Walking Through a Minibinder Design Against a Chlamydiota DUF721 Domain

The target is a DUF721 domain-containing protein from Chlamydiota; DUF marks a domain of unknown function. The chain modeled here may be only one domain of it.

Target sequence: MSKPYSRTSRSYDGTEVTSHHINDLLPNVLSKIGKAYEQRSDLILAMWPIIIGPKLSALTQAVSFSSGVLVVKVKNSTLYSLLSQNDKPRLLSQLRQKFPRVEIKTILFRIG

The binder is a minibinder, a small helical protein of 77 residues.

Starting binder sequence: HPLSLEERRRERRLFIRALRRLLLLFQEAGESGSEEAMREAERFAEREAAKLLPERARFLRQLSADYREAFDEARRQ

A model of the two together, with the target as the first chain:
Amino acid sequence: MSKPYSRTSRSYDGTEVTSHHINDLLPNVLSKIGKAYEQRSDLILAMWPIIIGPKLSALTQAVSFSSGVLVVKVKNSTLYSLLSQNDKPRLLSQLRQKFPRVEIKTILFRIG
Amino acid sequence: HPLSLEERRRERRLFIRALRRLLLLFQEAGESGSEEAMREAERFAEREAAKLLPERARFLRQLSADYREAFDEARRQ
């Protein structure tokens, strides 16, 4: 017997653990790590590709986090417009979920 | 003397790239609950830590250990 899934689905296990424990592992771990501001900045920059997703991560680059502001360079102007006008609130919310103890004021998008 | 500004910037960029991939591996492990995915993340963290200066190496190893602890706890509940 080749290796089957250890379970068919986490939700299927009858626990209905939708977003309580498993989906929150990173926020809890990250809140305990990176005591120095510089290391927290580094973690936030590293998190950007996860937030934006694999398709768009090649077209953007998180370049700095300072004073609550994450600066992201975007390679094309169409994507810049979409991110700035349509996606900023959602992206900011997702970022804050990953770093609940860090004040993240906004994301500034720049073409470059 | 100590590292030049350019060397410090390059070292930080390499560290952030390692963090990025490690966080993705953690996410895959946490969403799947897969022991194999968690072990892959741990192997990656150790490989990258071996290439880093001691403070950053310690940070990666601690991050990996803390995530493993949370991962094991979540699977038991």

The structures are computed, and so are the outcomes, which are inferred from how the predicted interfaces score; nothing here has been measured.

The site on the target is built mostly from helices. Leu25, Leu26, Val29, Leu30, Leu43, Leu45, Ala46, Met47 and Ile50 give it a broad greasy surface, and Ile33 adds to it from a loop. Charged residues sit among them: Glu38 and Asp42, which are acidic, and Lys98, which is basic.

The binder meets this surface with two helices. From helix 1, Arg12 forms a salt bridge with target Asp42, while Phe15, Ile16, Leu19, Arg20, Leu23, Leu24 and Phe26 lie along the target's helices. From helix 3, Phe59, Leu63 and Asp66 reach target Ile33, and Tyr67 covers Leu25 and Leu26. Helix 2 makes no steady contact.

Each variant below is built on the parent, meaning the best design so far. A variant predicted to beat the parent replaces it; otherwise the parent stays.

1. This variant carries two changes, Ile16→Tyr on helix 1 and Leu63→Glu on helix 3. When the pair is modeled, the complex with the target is strongly destabilized, and the parent stays. In the parent, Ile16 rests against target Asp42 and Leu45, and Leu63 against Ile33. Neither new side chain can be placed with confidence. A charged glutamate probably suits greasy Ile33 poorly, but the two changes cannot be separated.

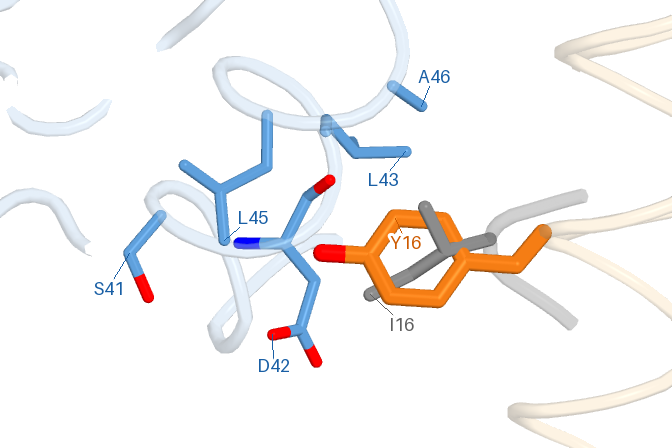
Ile16→Tyr, with the old side chain in gray, the new one in orange and target residues including Asp42, Leu45 and Ala46 in blue. Throughout, dashed lines are the polar contacts of just the one model drawn; the description keeps to bonds found in a majority of the models.

2. The change is Phe59→Leu, on helix 3. The mutant is predicted to bind the target just as the parent does, so the parent is kept. Phe59 touches target Ile33, Gln39 and Leu43; the smaller Leu59 holds on to Ile33 alone. The likely reason for the even result is that leucine preserves the greasy contact with Ile33.

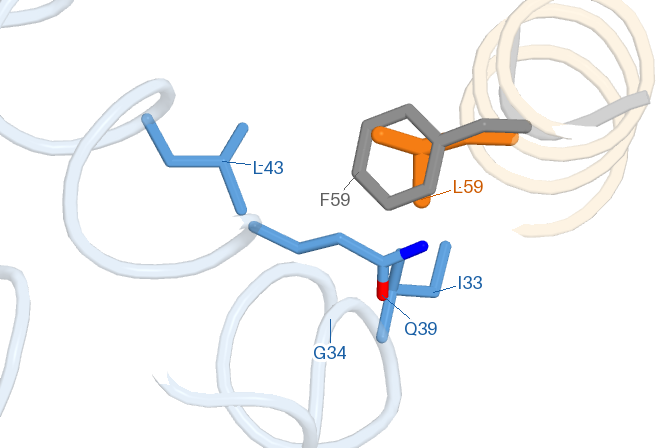
Phe59→Leu beside target residues Ile33, Gln39 and Leu43.

3. Two changes come together: Leu24→Glu on helix 1 and Glu55→Leu on helix 3. Should both be made, predicted recognition of the target continues essentially unaltered, and the parent remains. Residue 24 lies against target Ile50 before and after, and residue 55 only grazes Gln39 either way. Around them, Arg56 gains a salt bridge with target Asp42, while Leu63 loses Ile33. These shifts may offset one another.

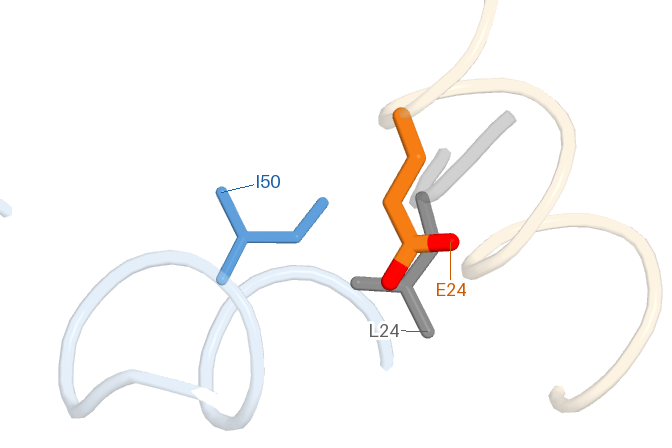
Leu24→Glu beside target residue Ile50.

4. The change is Gly30→Trp, near the end of helix 1. With it, the binder's predicted hold on the target loosens greatly, and the parent stays. Glycine has no side chain, and here it lightly touches target Ile22 and Leu25. The tryptophan has no reliable modeled position. A plausible reading is that so large a side chain does not fit where glycine sat.

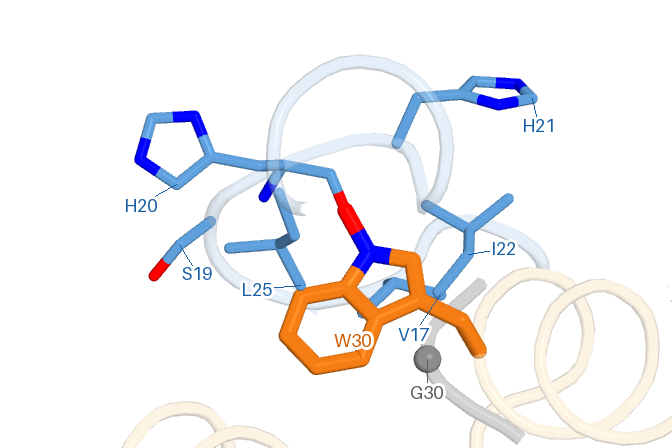
Gly30→Trp, with target residues including His20, Ile22 and Leu25.

5. Ile16→Thr on helix 1 is paired with Ala70→Lys on helix 3. For the target, the pair is predicted to be unfavorable, so the parent is retained. Thr16 is left with only light contact to target Asp42 and Ala46, having lost Leu45. Lys70 now lies on Val29, but Leu63 and Asp66 both lose Ile33. Threonine is smaller and more polar than isoleucine, which may explain part of the loss; the share owed to Lys70 is unknown.

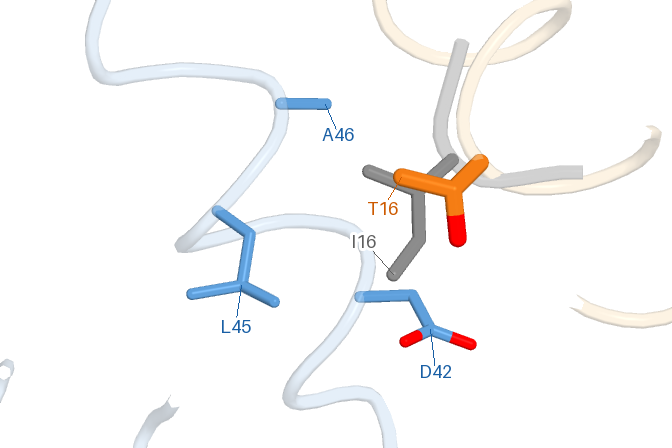
Ile16→Thr beside target residues Asp42, Leu45 and Ala46.

6. The change is Ser32→Asp, at the end of helix 1. When it is modeled, the complex with the target is essentially unaffected, and the parent carries on. Neither serine nor aspartate makes a lasting contact with the target. An added negative charge probably matters little where the side chain meets nothing.

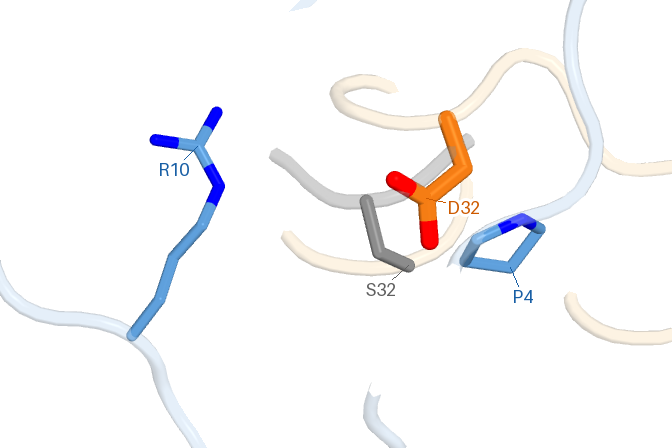
Ser32→Asp, with target residues Pro4 and Arg10.

7. The change is Leu63→Ile, on helix 3. This mutant should bind the target about as strongly as the parent, by prediction, and the parent is kept. Leu63 sits against target Ile33; Ile63 instead brushes Val29, Leu30 and Leu43. Both side chains are greasy and alike in size, which may be why the swap costs little.

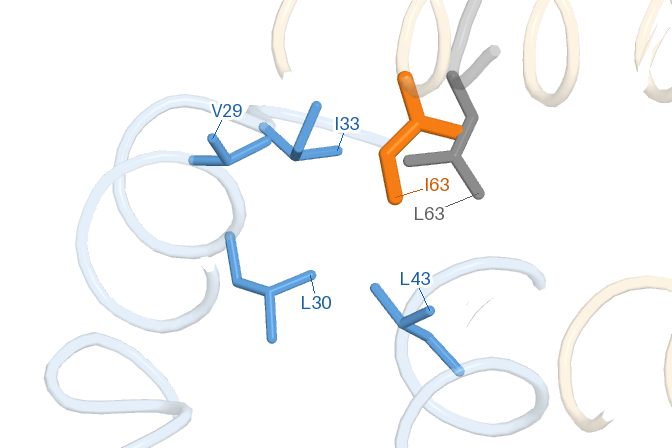
Leu63→Ile among target residues Val29, Leu30, Ile33 and Leu43.

8. The change is Tyr67→Val, on helix 3. Should it be made, recognition of the target is predicted to deteriorate sharply, so the parent stays. Tyr67 covers target Leu25 and Leu26, whereas Val67 meets only Val29. Several contacts appear elsewhere, including a salt bridge from Arg56 to target Asp42, yet they do not make up the loss. Valine is greasy too, so the missing piece is probably the size of the aromatic ring.

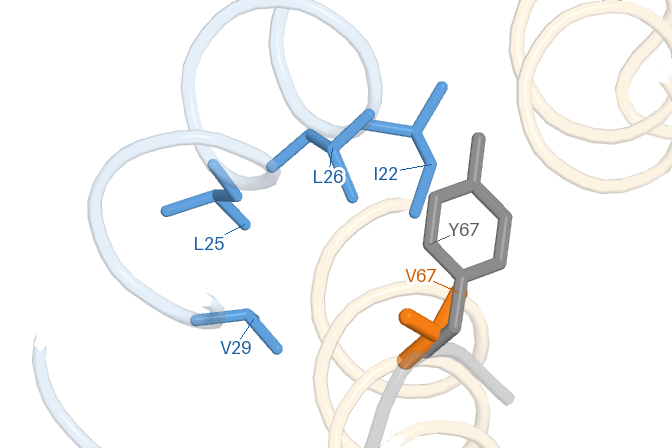
Tyr67→Val, with target residues Ile22, Leu25, Leu26 and Val29.

9. The change is Leu24→Tyr, on helix 1. With it, the binder's predicted hold on the target is about the same, and the parent remains. Tyr24 keeps the contact with target Ile50 and adds Pro49. Leu23 also gains Leu43, while Asp66 gives up Ile33. The extra reach of the ring brings no clear predicted benefit, perhaps because gains and losses balance.

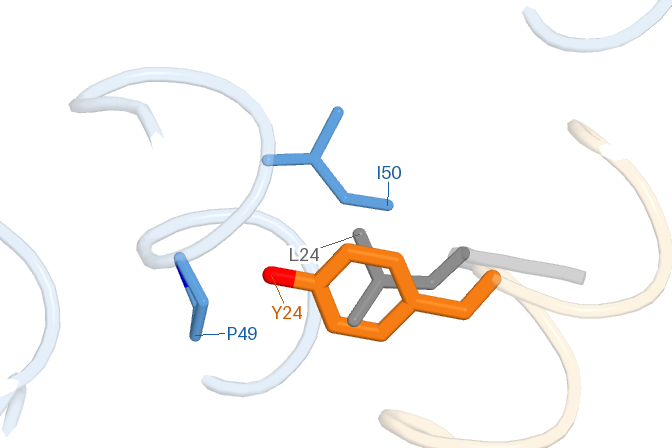
Leu24→Tyr beside target residues Pro49 and Ile50.

10. The change is Leu24→Ile, at the same helix 1 position. For the target, it is predicted to have no real effect, and the parent is unchanged. Leucine and isoleucine both rest on target Ile50. They are equally greasy and equal in size, so an even result is unsurprising.

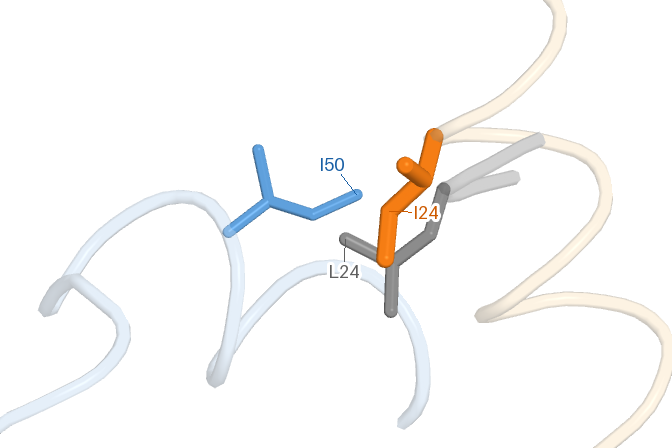
Leu24→Ile beside target residue Ile50.

11. Leu19→Gln on helix 1 comes with Asp66→Lys on helix 3. When both are modeled, the complex with the target is strongly destabilized, and the parent stays. Leu19 nestles among target Asp42, Leu43 and Ala46; Gln19 keeps only Leu43. Lys66 still lies on Ile33, as Asp66 did. Polar glutamine is probably a poor stand-in for leucine on this greasy patch, though the lysine may also contribute.

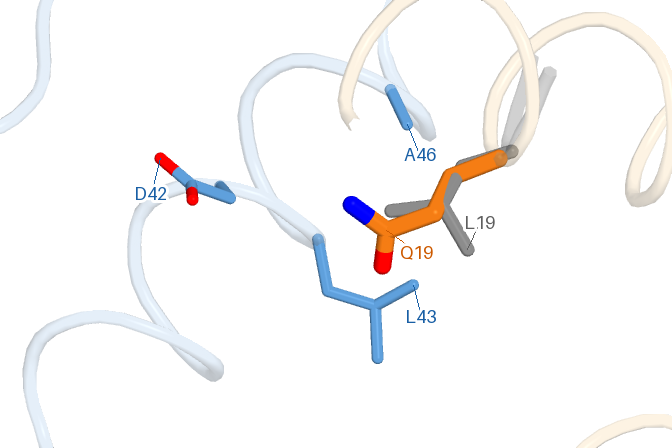
Leu19→Gln beside target residues Asp42, Leu43 and Ala46.

12. The change is Gly30→Phe, near the end of helix 1. The mutant is predicted to bind the target far less avidly than the parent, which is kept. Phe30 only grazes target Ile22, the whole binder shifts in its modeled position, and nearby Phe26 loses Leu26. A bulky ring seems to be poorly accommodated here, greasy or not.

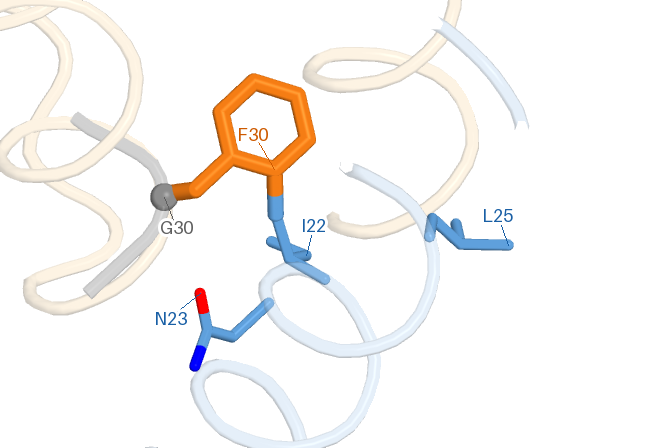
Gly30→Phe beside target residues Ile22, Asn23 and Leu25.

13. The change is Tyr67→Asn, on helix 3. Should it be made, predicted recognition of the target deteriorates greatly, and the parent stays. Asn67 makes only faint contact with target Leu26 and Val29. On helix 1, Leu23 loses Met47 and Ile50, and Phe26 loses Leu26. Asparagine is small and polar and has no ring, so it probably cannot cover the leucines as tyrosine does.

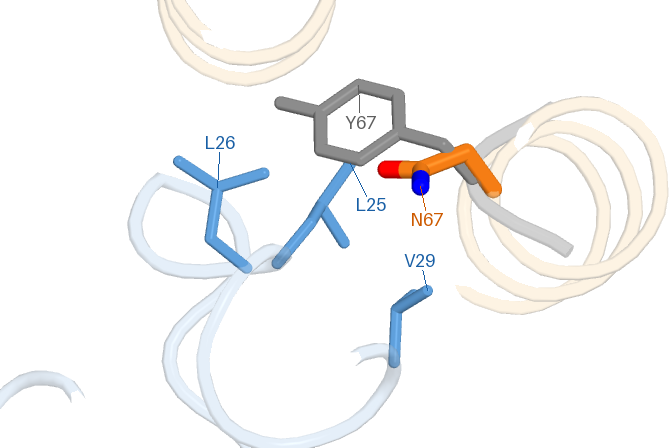
Tyr67→Asn beside target residues Leu25, Leu26 and Val29.

14. Glu36→Asp on helix 2 is joined by Ala74→Gly on helix 3. With the two together, the binder's predicted hold on the target loosens, and the parent is retained. Residue 36 has no steady contact in either form. Ala74 lightly touches target Ile22 and Leu25, and Gly74 does not. Losing that small methyl group may matter, but the pairing leaves the cause open.

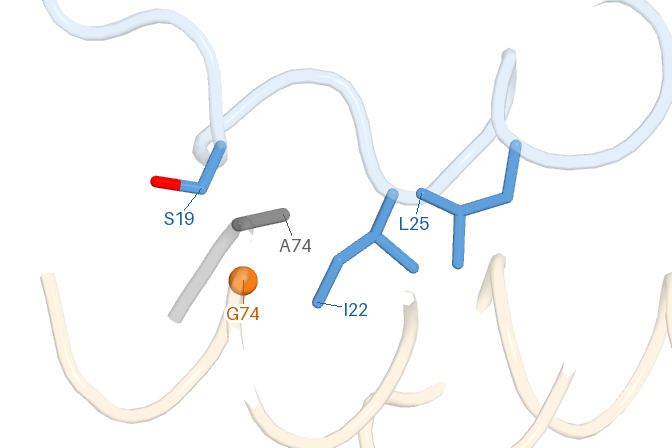
Ala74→Gly, with target residues Ser19, Ile22 and Leu25.

15. The change is Leu19→Phe, on helix 1. For the target, it is predicted to be highly unfavorable, so the parent stays. Leu19 contacts target Asp42, Leu43 and Ala46, but the phenylalanine cannot be placed with confidence. Since phenylalanine is also greasy, its larger size is the likelier problem.

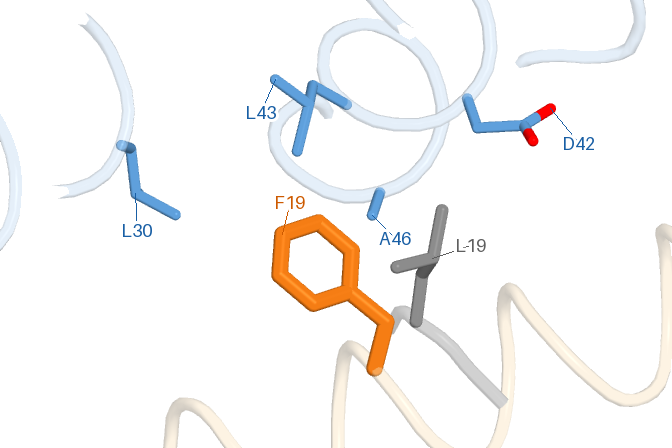
Leu19→Phe, with target residues Leu30, Asp42, Leu43 and Ala46.

16. The change is Phe15→Arg, on helix 1. When it is modeled, the complex with the target is stabilized, and this variant becomes the new parent. Phe15 had lain against target Asp42, a charged partner for a greasy ring. Arg15 forms salt bridges with both Glu38 and Asp42, while Asp66 loses Ile33. The pairing of opposite charges probably accounts for the gain.

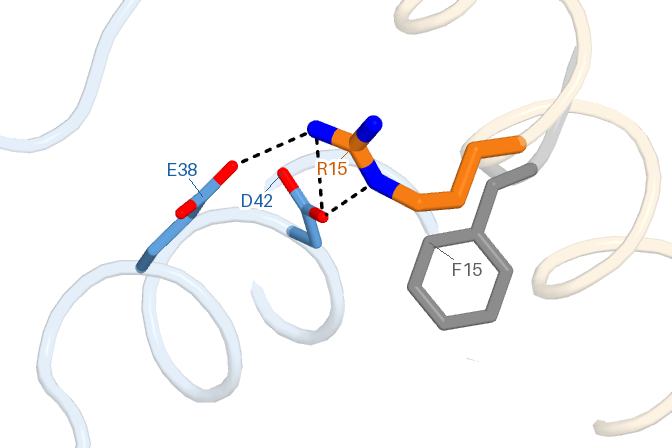
Phe15→Arg beside target residues Glu38 and Asp42.

17. On the parent that now carries Arg15, the change is Leu23→Phe, on helix 1. The mutant is predicted to bind the target less avidly than the parent, which stays. Phe23 keeps every partner of Leu23, namely target Leu26, Ala46, Met47 and Ile50, and adds Leu30 and Leu43. The contacts therefore do not explain the result.

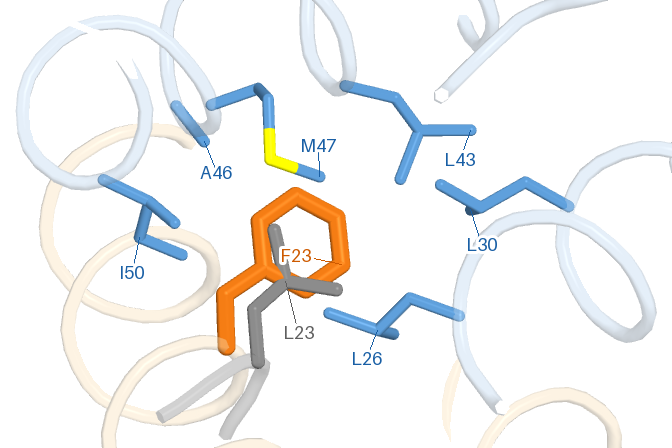
Leu23→Phe among target residues including Leu26, Leu43, Met47 and Ile50.

18. Two helix 1 changes are made together, Arg20→Ala and Gln27→Glu. Should both be made, recognition of the target is predicted to improve, and this variant becomes the parent. Ala20 keeps target Ala46 but gives up Pro49, and Leu24 loses Ile50. Glu27 still lies on Leu26 and gains a salt bridge with Lys98. That new charge pairing is a plausible source of the gain, though the part played by Ala20 is not isolated.

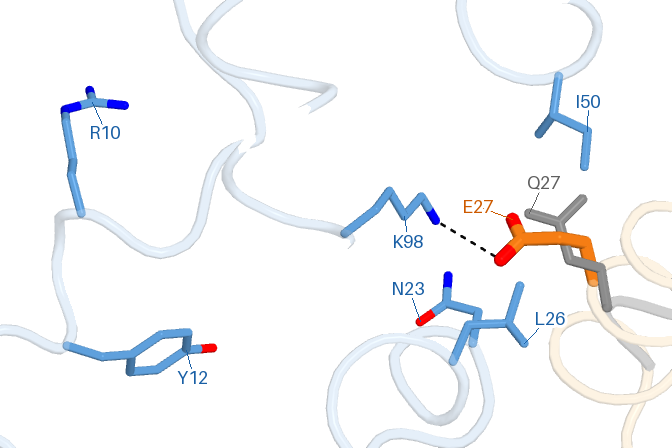
Gln27→Glu, with target residues including Leu26 and Lys98.

19. On this newest parent, the change is Glu31→Arg, near the end of helix 1. With it, the binder's predicted hold on the target is about the same, and the parent is kept. Glu31 lightly touches target Ile22 and Asn23; Arg31 does likewise and also brushes Arg10. Contacts this slight probably leave little for a reversed charge to alter.

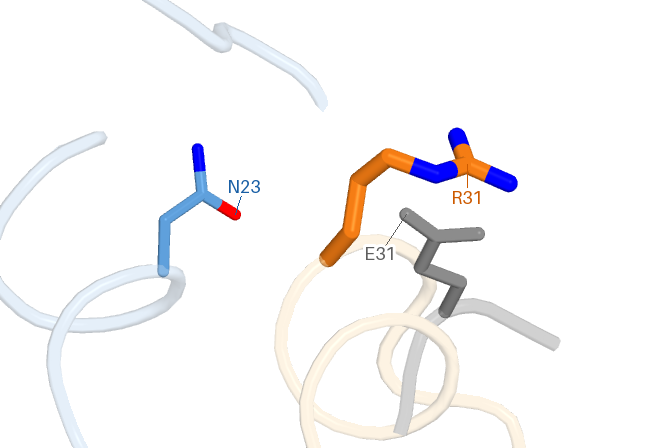
Glu31→Arg beside target residue Asn23.

The best design overall is therefore the start with Phe15→Arg, Arg20→Ala and Gln27→Glu, and it is predicted to bind better than the start.

Final binder sequence: HPLSLEERRRERRLRIRALARLLLLFEEAGESGSEEAMREAERFAEREAAKLLPERARFLRQLSADYREAFDEARRQ

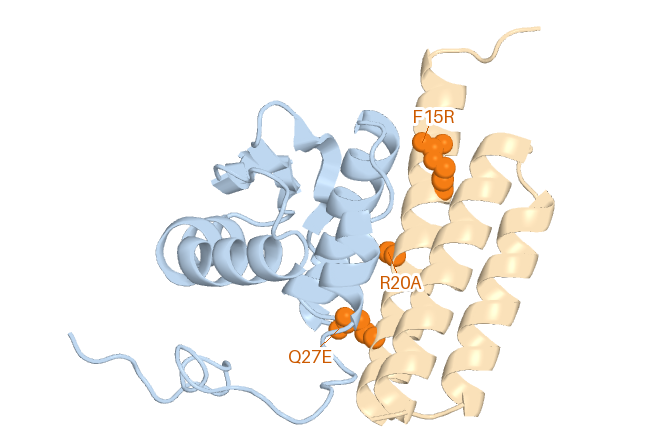
The whole final complex, with the target in pale blue, the binder in pale orange and the side chains that differ from the start as orange spheres.

What this target wants from a binder, as far as the predictions show, is a greasy core with well-placed charges around it. On helix 1, they favor leucine at 19 over a larger phenylalanine, and leucine at 23 over phenylalanine. Glutamine at 19 also fares badly, though only alongside another change. Ile16 looks worth keeping, but both of its replacements came with a second change. On helix 3, Tyr67 appears to need its large aromatic ring over target Leu25 and Leu26. Positions 59 and 63 accept another greasy side chain.

Charge is favored where it meets its opposite: arginine at 15 facing target Glu38 and Asp42, beside Arg12, and probably glutamate at 27 facing Lys98. Bulky rings at Gly30 are best avoided. Position 24 is forgiving, as are 31 and 32, so changes there promise little. Whether any of these designs truly binds remains to be tested.